# Fitting a nanobody to the edge of Gar1

Near its N-terminus, the protein Gar1 presents an exposed strand whose backbone can pair with a neighbouring chain. Beside it lies a loop with an acidic side chain, two basic ones and a couple of very small residues. This strand and loop, on the H/ACA RNA-protein complex protein Gar1 from Stygiolobus, form the surface covered by our binder, a 116-residue nanobody.

Target sequence, possibly one domain of the protein: MTKIRLLETGNFYKISLGNKWLLEGKREIDYSKYNYIGKIIVTESGKRIAKVLDIIGNVNRPFILAEPLTNEKPTGKLFIEIVERKKGGRRK

Starting nanobody: EVQLVESGGGLVQAGGSLRLSCAASGSISRINTMGWYRQAPGKQRVVVASIKSGGSTYYSNSVKGRFTISRDNAKNTVYLQMNSLKPEDTAVYYCWLLDSELIMYWGQGTQVTVSS

Predicted complex (target, then binder):
Amino acid sequence: MTKIRLLETGNFYKISLGNKWLLEGKREIDYSKYNYIGKIIVTESGKRIAKVLDIIGNVNRPFILAEPLTNEKPTGKLFIEIVERKKGGRRK
Amino acid sequence: EVQLVESGGGLVQAGGSLRLSCAASGSISRINTMGWYRQAPGKQRVVVASIKSGGSTYYSNSVKGRFTISRDNAKNTVYLQMNSLKPEDTAVYYCWLLDSELIMYWGQGTQVTVSS
């Protein structure tokens, strides 16, 4: 597979406990419809910068908790890589 | 479907130059960004350079001043001019694009080997 879909997040919000990152989510997105845990976060230039740990907050103000993969705080637009799972130990 | 075909890789002596090309074809939505990654054996894939449709560019610090990215929007083609090549530039170079529907595509890669 030589393609991947990106889903834009909101802005970097802050560093939280344990040196994790909080990113703002987008109210328009129903984060319950897909399993985001473990997915990679990239910049618009394609740099891999973090991994999703959890989606928290509420439907009106969601946040993305992420483990940083770099020491630099992100700037600009950020995206979650959306991986469509083939059959791989999951039921259809 | 979108296909990306890289060309221009090869073996070159340190201090030399190579020009990579990558053409995108198929059912392509409007392209926001095109660019290049590279991956050396045993290392993570890293961004080398990218260029937005408006001409704005990004370069990693390791290639600034030596590499130049450009694009031909009419041909959906991106180029990477690599000058003053060093052995540490040895890697597989992957062309990629990001379209207006936020789909990122990349090619099979082309090997660049810089000998001392």
């Amino acid at each position: 597979m030589t393609k991947i879909r990106l889903l834009e997040t909101g802005n970097f919000y802050k560093i939280s406990l344990g040196n994790k990152w909080l990113l703002e989510g987008k109210r328009e997105i129903d984060y319950s419809k897909y399993n985001y845990i473990g997915k990679i976060i990239v910049t618009e230039s394609g740099k891999r910068i973090a991994k999703v740990l959890d989606i928290i907050g509420n439907v009106n103000r969601p946040f993305i908790l992420a483990e940083p993969l770099t020491n630099e705080k992100p700037t600009g637009k950020l995206f979650i890589e959306i991986v469509e799972r083939k059959k791989g130990g999951r039921r259809k | 479907e979108v296909q990306l075909v890289e060309s221009g890789g090869g073996l070159v002596q340190a201090g030399g130059s190579l020009r990579l090309s990558c053409a995108a074809s198929g059912s392509i939505s409007r392209i926001n960004t095109m660019g290049w990654y590279r991956q050396a054996p045993g290392k993570q894939r890293v961004v080398v350079a990218s260029i937005k449709s408006g001409g704005s560019t990004y370069y990693s610090n390791s290639v600034k001043g030596r590499f130049t990215i450009s694009r031909d929007n009419a041909k959906n083609t991106v180029y990477l001019q690599m000058n003053s090549l060093k052995p540490e530039d040895t890697a597989v170079y992957y062309c990629w694009l990001l379209d207006s529907e936020l789909i990122m595509y990349w090619g099979q890669g082309t090997q660049v080997t810089v000998s001392s």

Numbering runs sequentially along each chain, without an antibody numbering scheme. All structures and outcomes here are computed predictions, not measurements.

At the start, the nanobody's Leu102, Met104 and Trp106 form backbone hydrogen bonds with the target's Leu6, Ile4 and Thr2, respectively. Its Lys52, Tyr58 and Val47 meet the target loop from Glu44 to Lys47. Each variant is built on, and compared with, the best design so far, called the reference.

## 1. M104Y

Scoring of M104Y against the target predicts a place far below the reference. Met104, in CDR3, pairs with the backbone of the target's Ile4 and also nestles against that residue. With tyrosine, the complex cannot be modelled reliably. A rigid ring may fit poorly where a flexible chain lay.

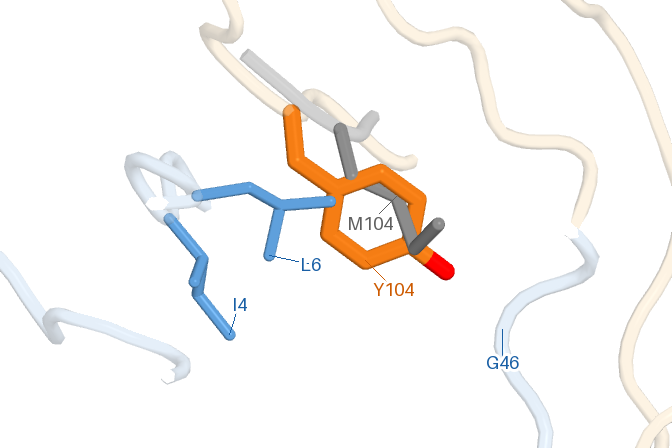
M104Y near the target's Ile4, Leu6 and Gly46, with the old side chain gray, the new one orange and target residues blue. Dashes in these pictures mark polar contacts in a single prediction; the text follows the consensus of the predictions, so the two can differ.

## 2. T33S

The T33S variant's predicted grip is much looser than before. Thr33, in CDR1, only grazes the target's Glu44, and the serine version has no dependable placement. So faint a contact hardly explains the loss. Threonine's extra methyl group may help support the nanobody's own surface.

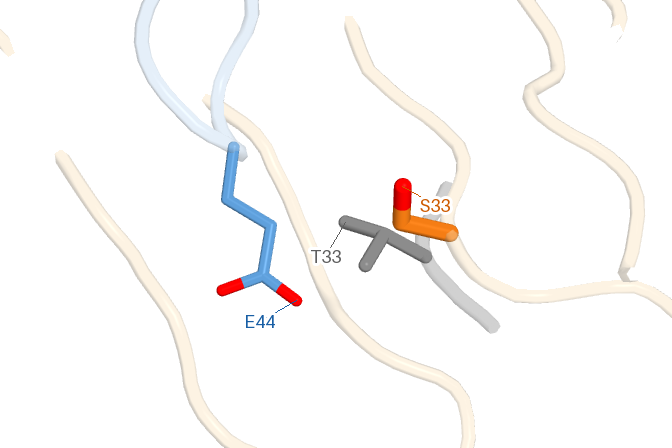
T33S beside the target's Glu44.

## 3. S100T and M104W

With S100T and M104W together, the modelled grip loosens. Ser100, in CDR3, has no lasting contact with the target, while Met104 lies against the target's Ile4. The variant's position is too uncertain to read new contacts. Another ring at 104 is a plausible culprit, but the two edits are not separated.

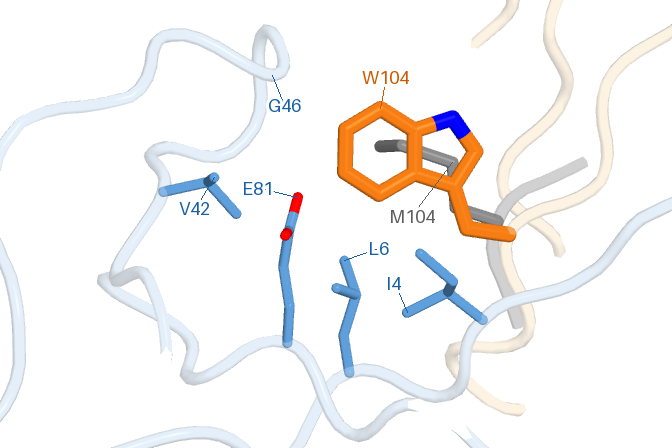
M104W among the target's Ile4, Leu6, Val42, Gly46 and Glu81.

## 4. M104R

M104R is predicted to rank above the reference. Arginine keeps the backbone bond to the target's Ile4 and trades methionine's nonpolar contact there for a hydrogen bond to the backbone of the target's Glu44. Long, flexible and tipped with hydrogen-bond donors, it appears able to link the strand to the loop.

The nanobody's Val47 also gains contact with the target's Ser45, and its Arg45 no longer sits close to the like-charged target Arg48. M104R is carried forward.

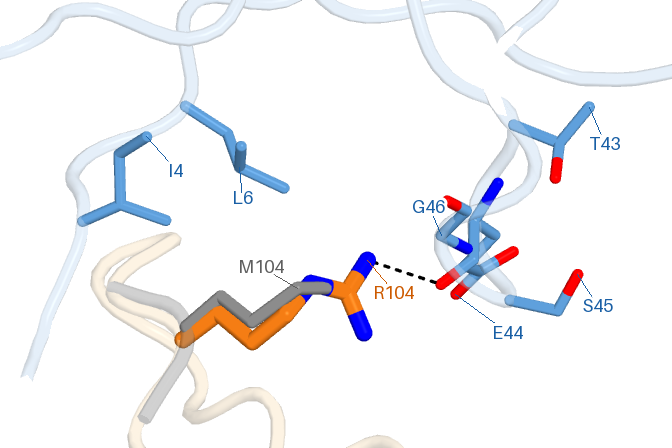
M104R with the target's Ile4, Leu6 and the loop from Thr43 to Gly46.

## 5. N32K and T33V

The variant with N32K and T33V has a tighter computed grip than before. In CDR1, Asn32 made no consistent contact, whereas Lys32 forms a salt bridge with the target's Glu44, despite approaching the positive target Lys77. Val33 rests against Glu44, which threonine only brushed. Charge pairing and nonpolar packing could both suit this glutamate, so neither edit gets sole credit.

Elsewhere, the nanobody's Lys52, Trp96 and Arg104 pick up packing against the target's Glu44, Gly46 and Ile4, respectively. Val47 loses its contact with the target's Ser45, and Arg104 its hydrogen bond to the loop. Both edits join the reference.

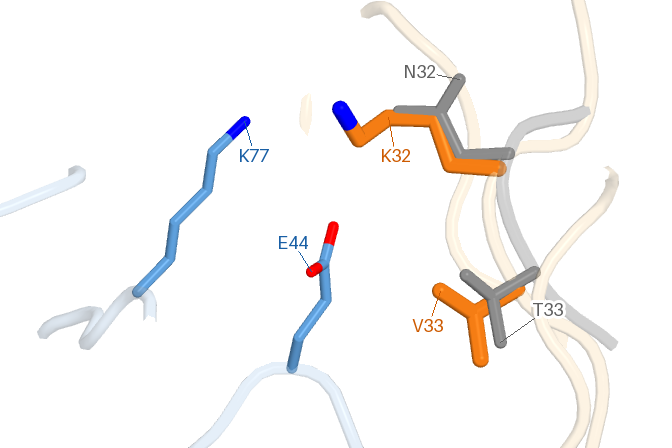
N32K and T33V with the target's Glu44 and Lys77.

## 6. L102G

The predicted grip of the L102G variant loosens sharply. Leu102, in CDR3, bonds to the backbone of the target's Leu6 and presses its side chain against Leu6 and Phe79. The glycine version yields no trustworthy complex. Removing the side chain probably leaves that hydrophobic patch uncovered and makes the paired backbone floppier.

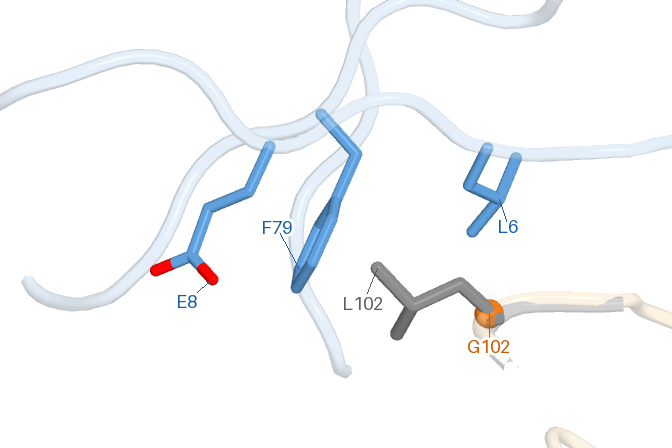
L102G laid onto the earlier design's pose, near the target's Leu6, Glu8 and Phe79.

## 7. S50A

Scoring of S50A places it above the reference in predicted binding. At this CDR2 position, serine and alanine both sit against the target's Ser45, so the contacts alone do not explain the gain. Perhaps a plain methyl group is easier to bury here than a hydroxyl that needs a partner. S50A is kept.

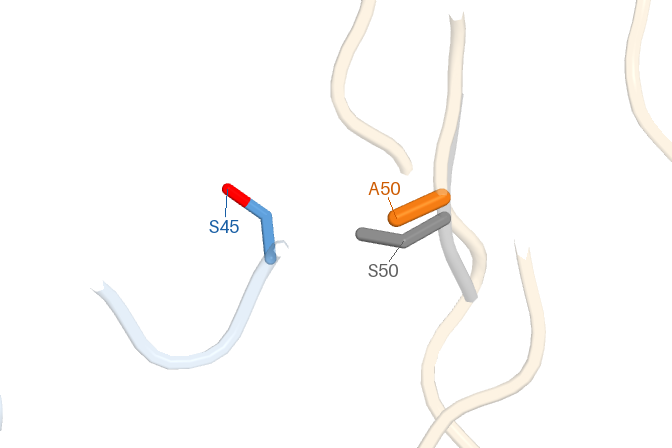
S50A next to the target's Ser45.

## 8. Y58F and R104Y

Combining Y58F and R104Y gives a far looser predicted grip. In the reference, CDR2's Tyr58 leans on the target's Ser45, while Arg104 holds the target's Ile4 and now also forms a salt bridge with its Glu81. The variant has no reliable binding arrangement. Tyrosine at 104 has already fared badly, so this says little about removing the hydroxyl at 58.

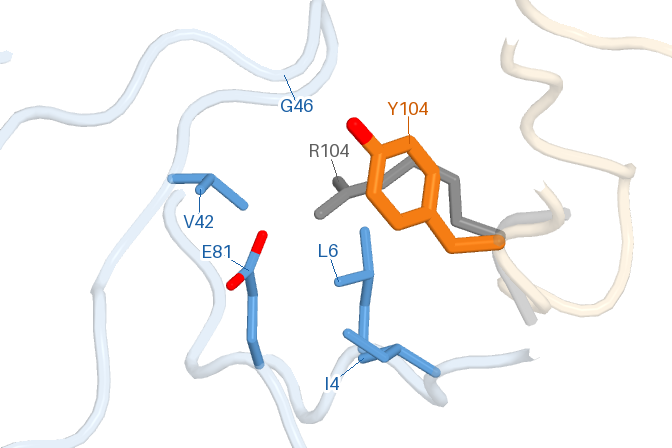
R104Y with the target's Ile4, Leu6, Val42, Gly46 and Glu81.

## 9. R104H

With R104H, the computed grip weakens greatly. Arginine's contacts with the target's Ile4 and Glu81 give way to a complex too uncertain to interpret. Histidine is shorter, ring-shaped and usually neutral, so it probably cannot supply the same reach or charge.

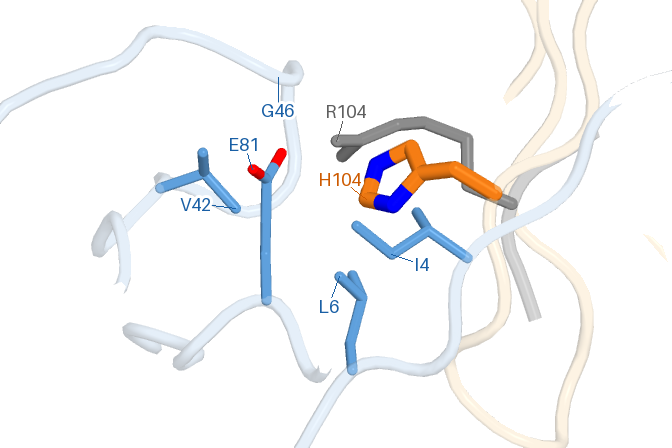
R104H laid onto the earlier design's pose, near the target's Ile4, Val42 and Glu81.

## 10. I103L

The prediction for I103L falls below the reference. Ile103, in CDR3, touches both Lys3 and Arg5 on the target strand, while leucine retains only Arg5. Isoleucine branches at its beta carbon, right beside the backbone. That shape favors strands and may help it sit between these two long side chains.

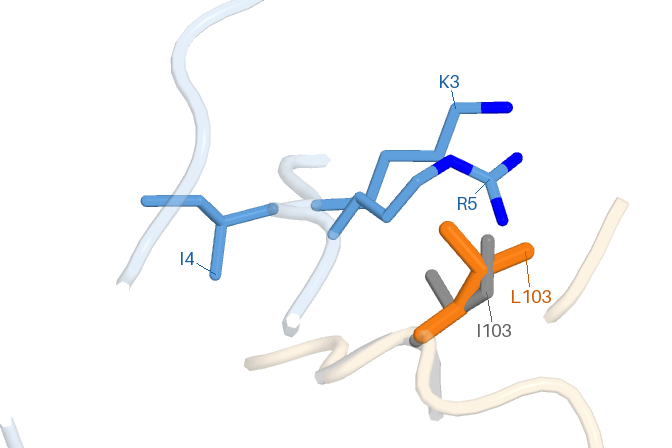
I103L alongside the target's Lys3, Ile4 and Arg5.

## 11. I103V

The I103V variant's modelled grip is no tighter or looser than before. Valine keeps the contact with the target's Lys3 and gives up Arg5. It shares isoleucine's beta branching, so either that shape or the Lys3 contact may matter more than touching Arg5. The reference retains Ile103.

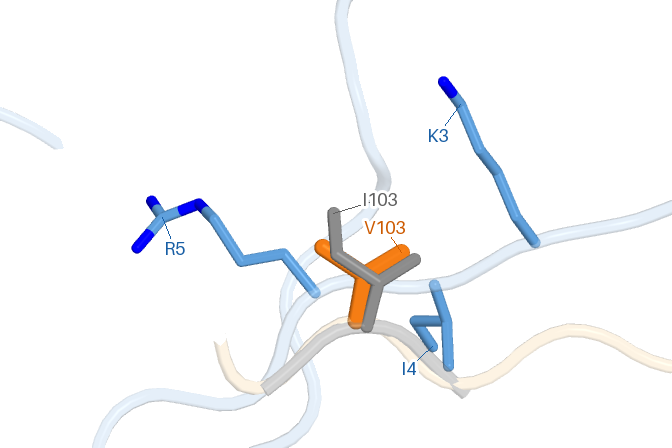
I103V alongside the target's Lys3, Ile4 and Arg5.

## 12. L98N and L102F

The expected grip of the variant with L98N and L102F loosens markedly. Both CDR3 positions still touch the target's Leu6. Phe102 preserves the backbone bond and the contact with the target's Phe79, and Asn98 adds a hydrogen bond to the backbone of the target's Glu44. However, the nanobody's Lys32 loses its salt bridge to that glutamate.

A polar residue beside the hydrophobic patch or a bulkier ring on it could be responsible, and this pairing cannot tell us which.

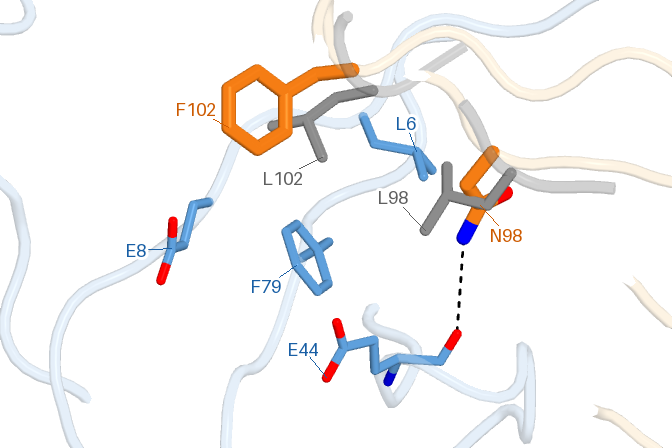
L98N and L102F with the target's Leu6, Glu8, Glu44 and Phe79.

## 13. R104Y

Scoring of R104Y alone predicts binding far below that of the reference. Arginine engages the target's Ile4 and Glu81, but the tyrosine version cannot be placed with any certainty. This edit is therefore enough to cause a large drop without Y58F, strengthening the inference that a ring is unsuited to 104.

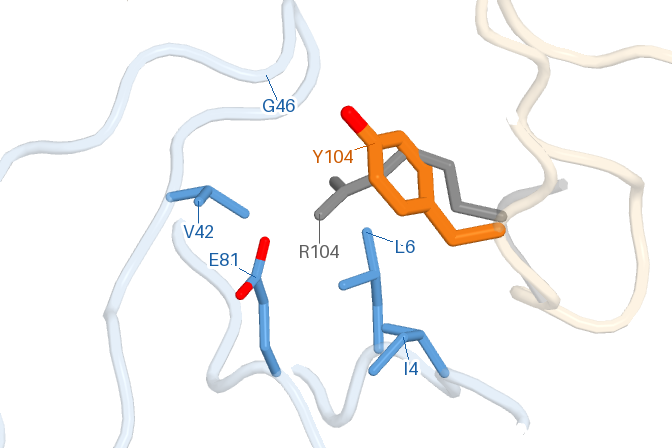
R104Y among the target's Ile4, Leu6, Val42, Gly46 and Glu81.

## 14. E101S

The E101S variant's predicted grip is about the same as before. Glu101, in CDR3, only skims the target's Arg5, and serine makes no persistent contact. The opposite charges might look like a useful pair, but they seem to contribute little. Glu101 stays.

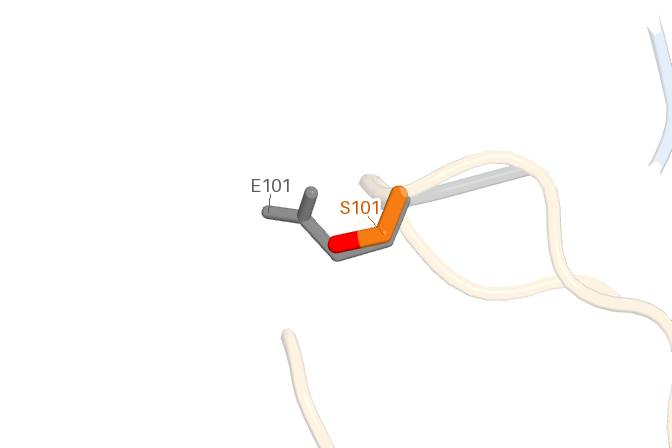
E101S, with no target residue close enough to be drawn.

## 15. L102T

The modelled grip of the L102T variant loosens. Threonine keeps the backbone pairing and packing with the target's Leu6, and even adds a hydrogen bond to its backbone. Yet contact with the target's Phe79 disappears, as does the salt bridge from the nanobody's Lys32 to the target's Glu44. The extra bond apparently cannot make up for a side chain too short and polar to cover the patch.

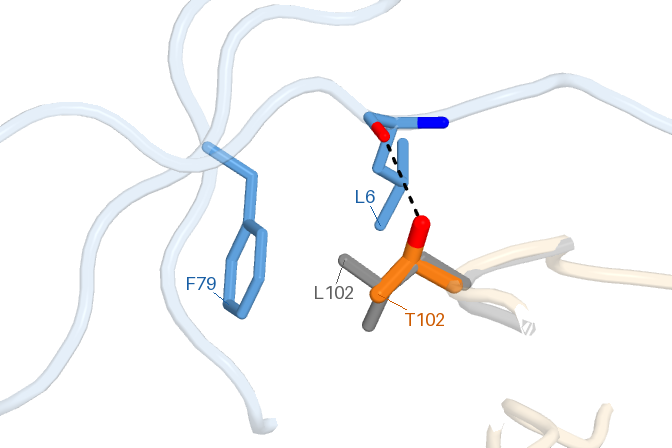
L102T facing the target's Leu6 and Phe79.

## 16. R104Q

R104Q lands far below the reference in the prediction. Glutamine retains the backbone bond to the target's Ile4, but shifts its packing to Leu6 and has no salt bridge with Glu81. The nanobody's Val33 loses the target's Glu44, and both Ile103 and Tyr105 lose the target's Lys3. A new hydrogen bond from framework Tyr37 to the backbone of the target's Gly46 does not compensate.

Flexibility alone is evidently insufficient at 104. Arginine's length and charge probably matter too.

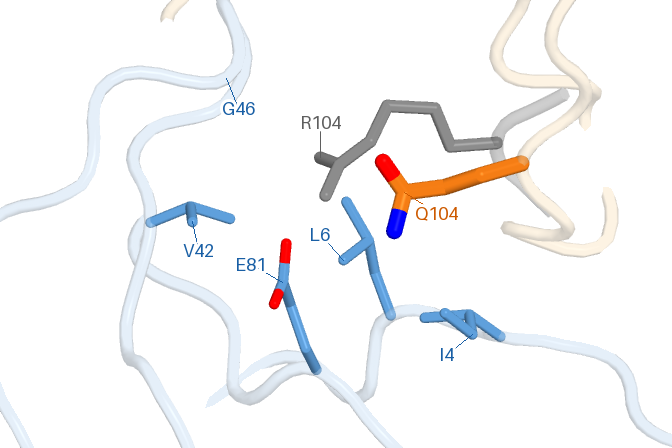
R104Q with the target's Ile4, Leu6, Val42, Gly46 and Glu81.

## 17. W96S

The W96S variant's computed grip is tighter than before. Trp96, at the base of CDR3, lies against the target's Ser45 and Gly46, whereas serine has no regular target contact. Meanwhile, the nanobody's Tyr58 gains the target's Lys47, and Arg104 forms a hydrogen bond to the backbone of the target's Thr43.

Removing the bulky ring may let the target loop settle more comfortably against the residues around it. W96S is carried forward.

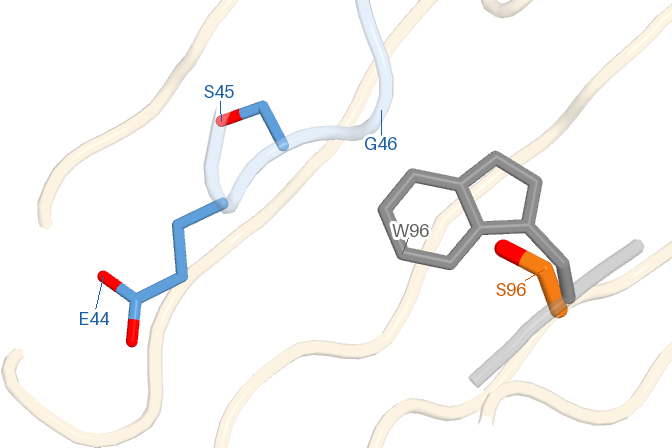
W96S near the target's Glu44, Ser45 and Gly46.

## 18. Y105D

The predicted grip of the Y105D variant slackens. Tyr105, in CDR3, lies along the target's Lys3, and aspartate keeps that contact while adding a salt bridge. But the nanobody's Trp106 loses its backbone bond to the target's Thr2, and Arg104 loses its bond to the target's Thr43. Aspartate is a poor strand former, so the charge pair may come at the expense of the neighbouring backbone geometry.

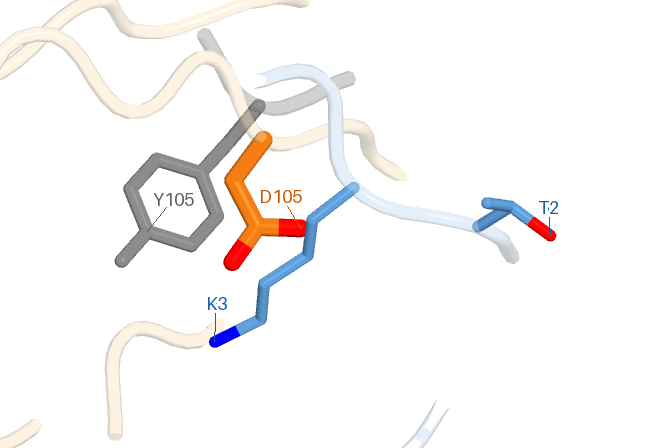
Y105D beside the target's Thr2 and Lys3.

## 19. E101A

Scoring of E101A predicts a result level with the reference. Neither glutamate nor alanine maintains a target contact here. Together with the serine variant, this suggests that side chain 101 matters little to the interface. The reference is unchanged.

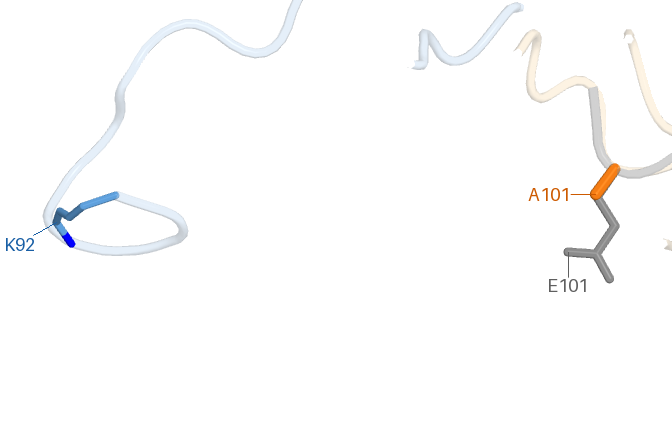
E101A with the target's Lys92.

## The final design

The best design comes from variant 17 and carries N32K, T33V, S50A, W96S and M104R. Its predicted binding is far better than that of the starting nanobody, and its interface is modelled with confidence.

Final nanobody: EVQLVESGGGLVQAGGSLRLSCAASGSISRIKVMGWYRQAPGKQRVVVAAIKSGGSTYYSNSVKGRFTISRDNAKNTVYLQMNSLKPEDTAVYYCSLLDSELIRYWGQGTQVTVSS

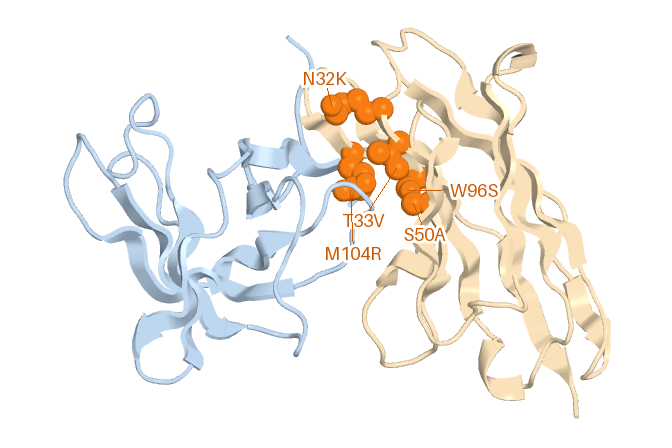
The whole final complex, with the target pale blue, the binder pale orange and side chains that differ from the start as orange spheres.

## What this target wants from a binder

The predictions favor a binder that pairs with the target's exposed strand, using backbone bonds from positions 102, 104 and 106 to the target's Leu6, Ile4 and Thr2. Along that stretch, they favor leucine at 102 to cover the target's Leu6 and Phe79, with Leu98 alongside. Position 103 suits beta-branched isoleucine or valine, and tyrosine at 105 does better than aspartate. Arginine is the preferred residue at 104, where in the final model it reaches the backbone of the target's Thr43 and Glu44.

Around the target loop, the favored design surrounds Glu44 with the binder's Lys32, Val33 and Lys52, although the edits at 32 and 33 were only tested as a pair. Small side chains suit 50 and 96, namely alanine and serine, while Val47 and Tyr58 cover the loop from the target's Ser45 to Lys47. Position 101 tolerates serine or alanine.

The predictions argue against rings or glutamine at 104, glycine or threonine at 102, the combination of Asn98 and Phe102, leucine at 103 and serine at 33. They also caution against adding a salt bridge or hydrogen bond at the cost of strand pairing or hydrophobic cover.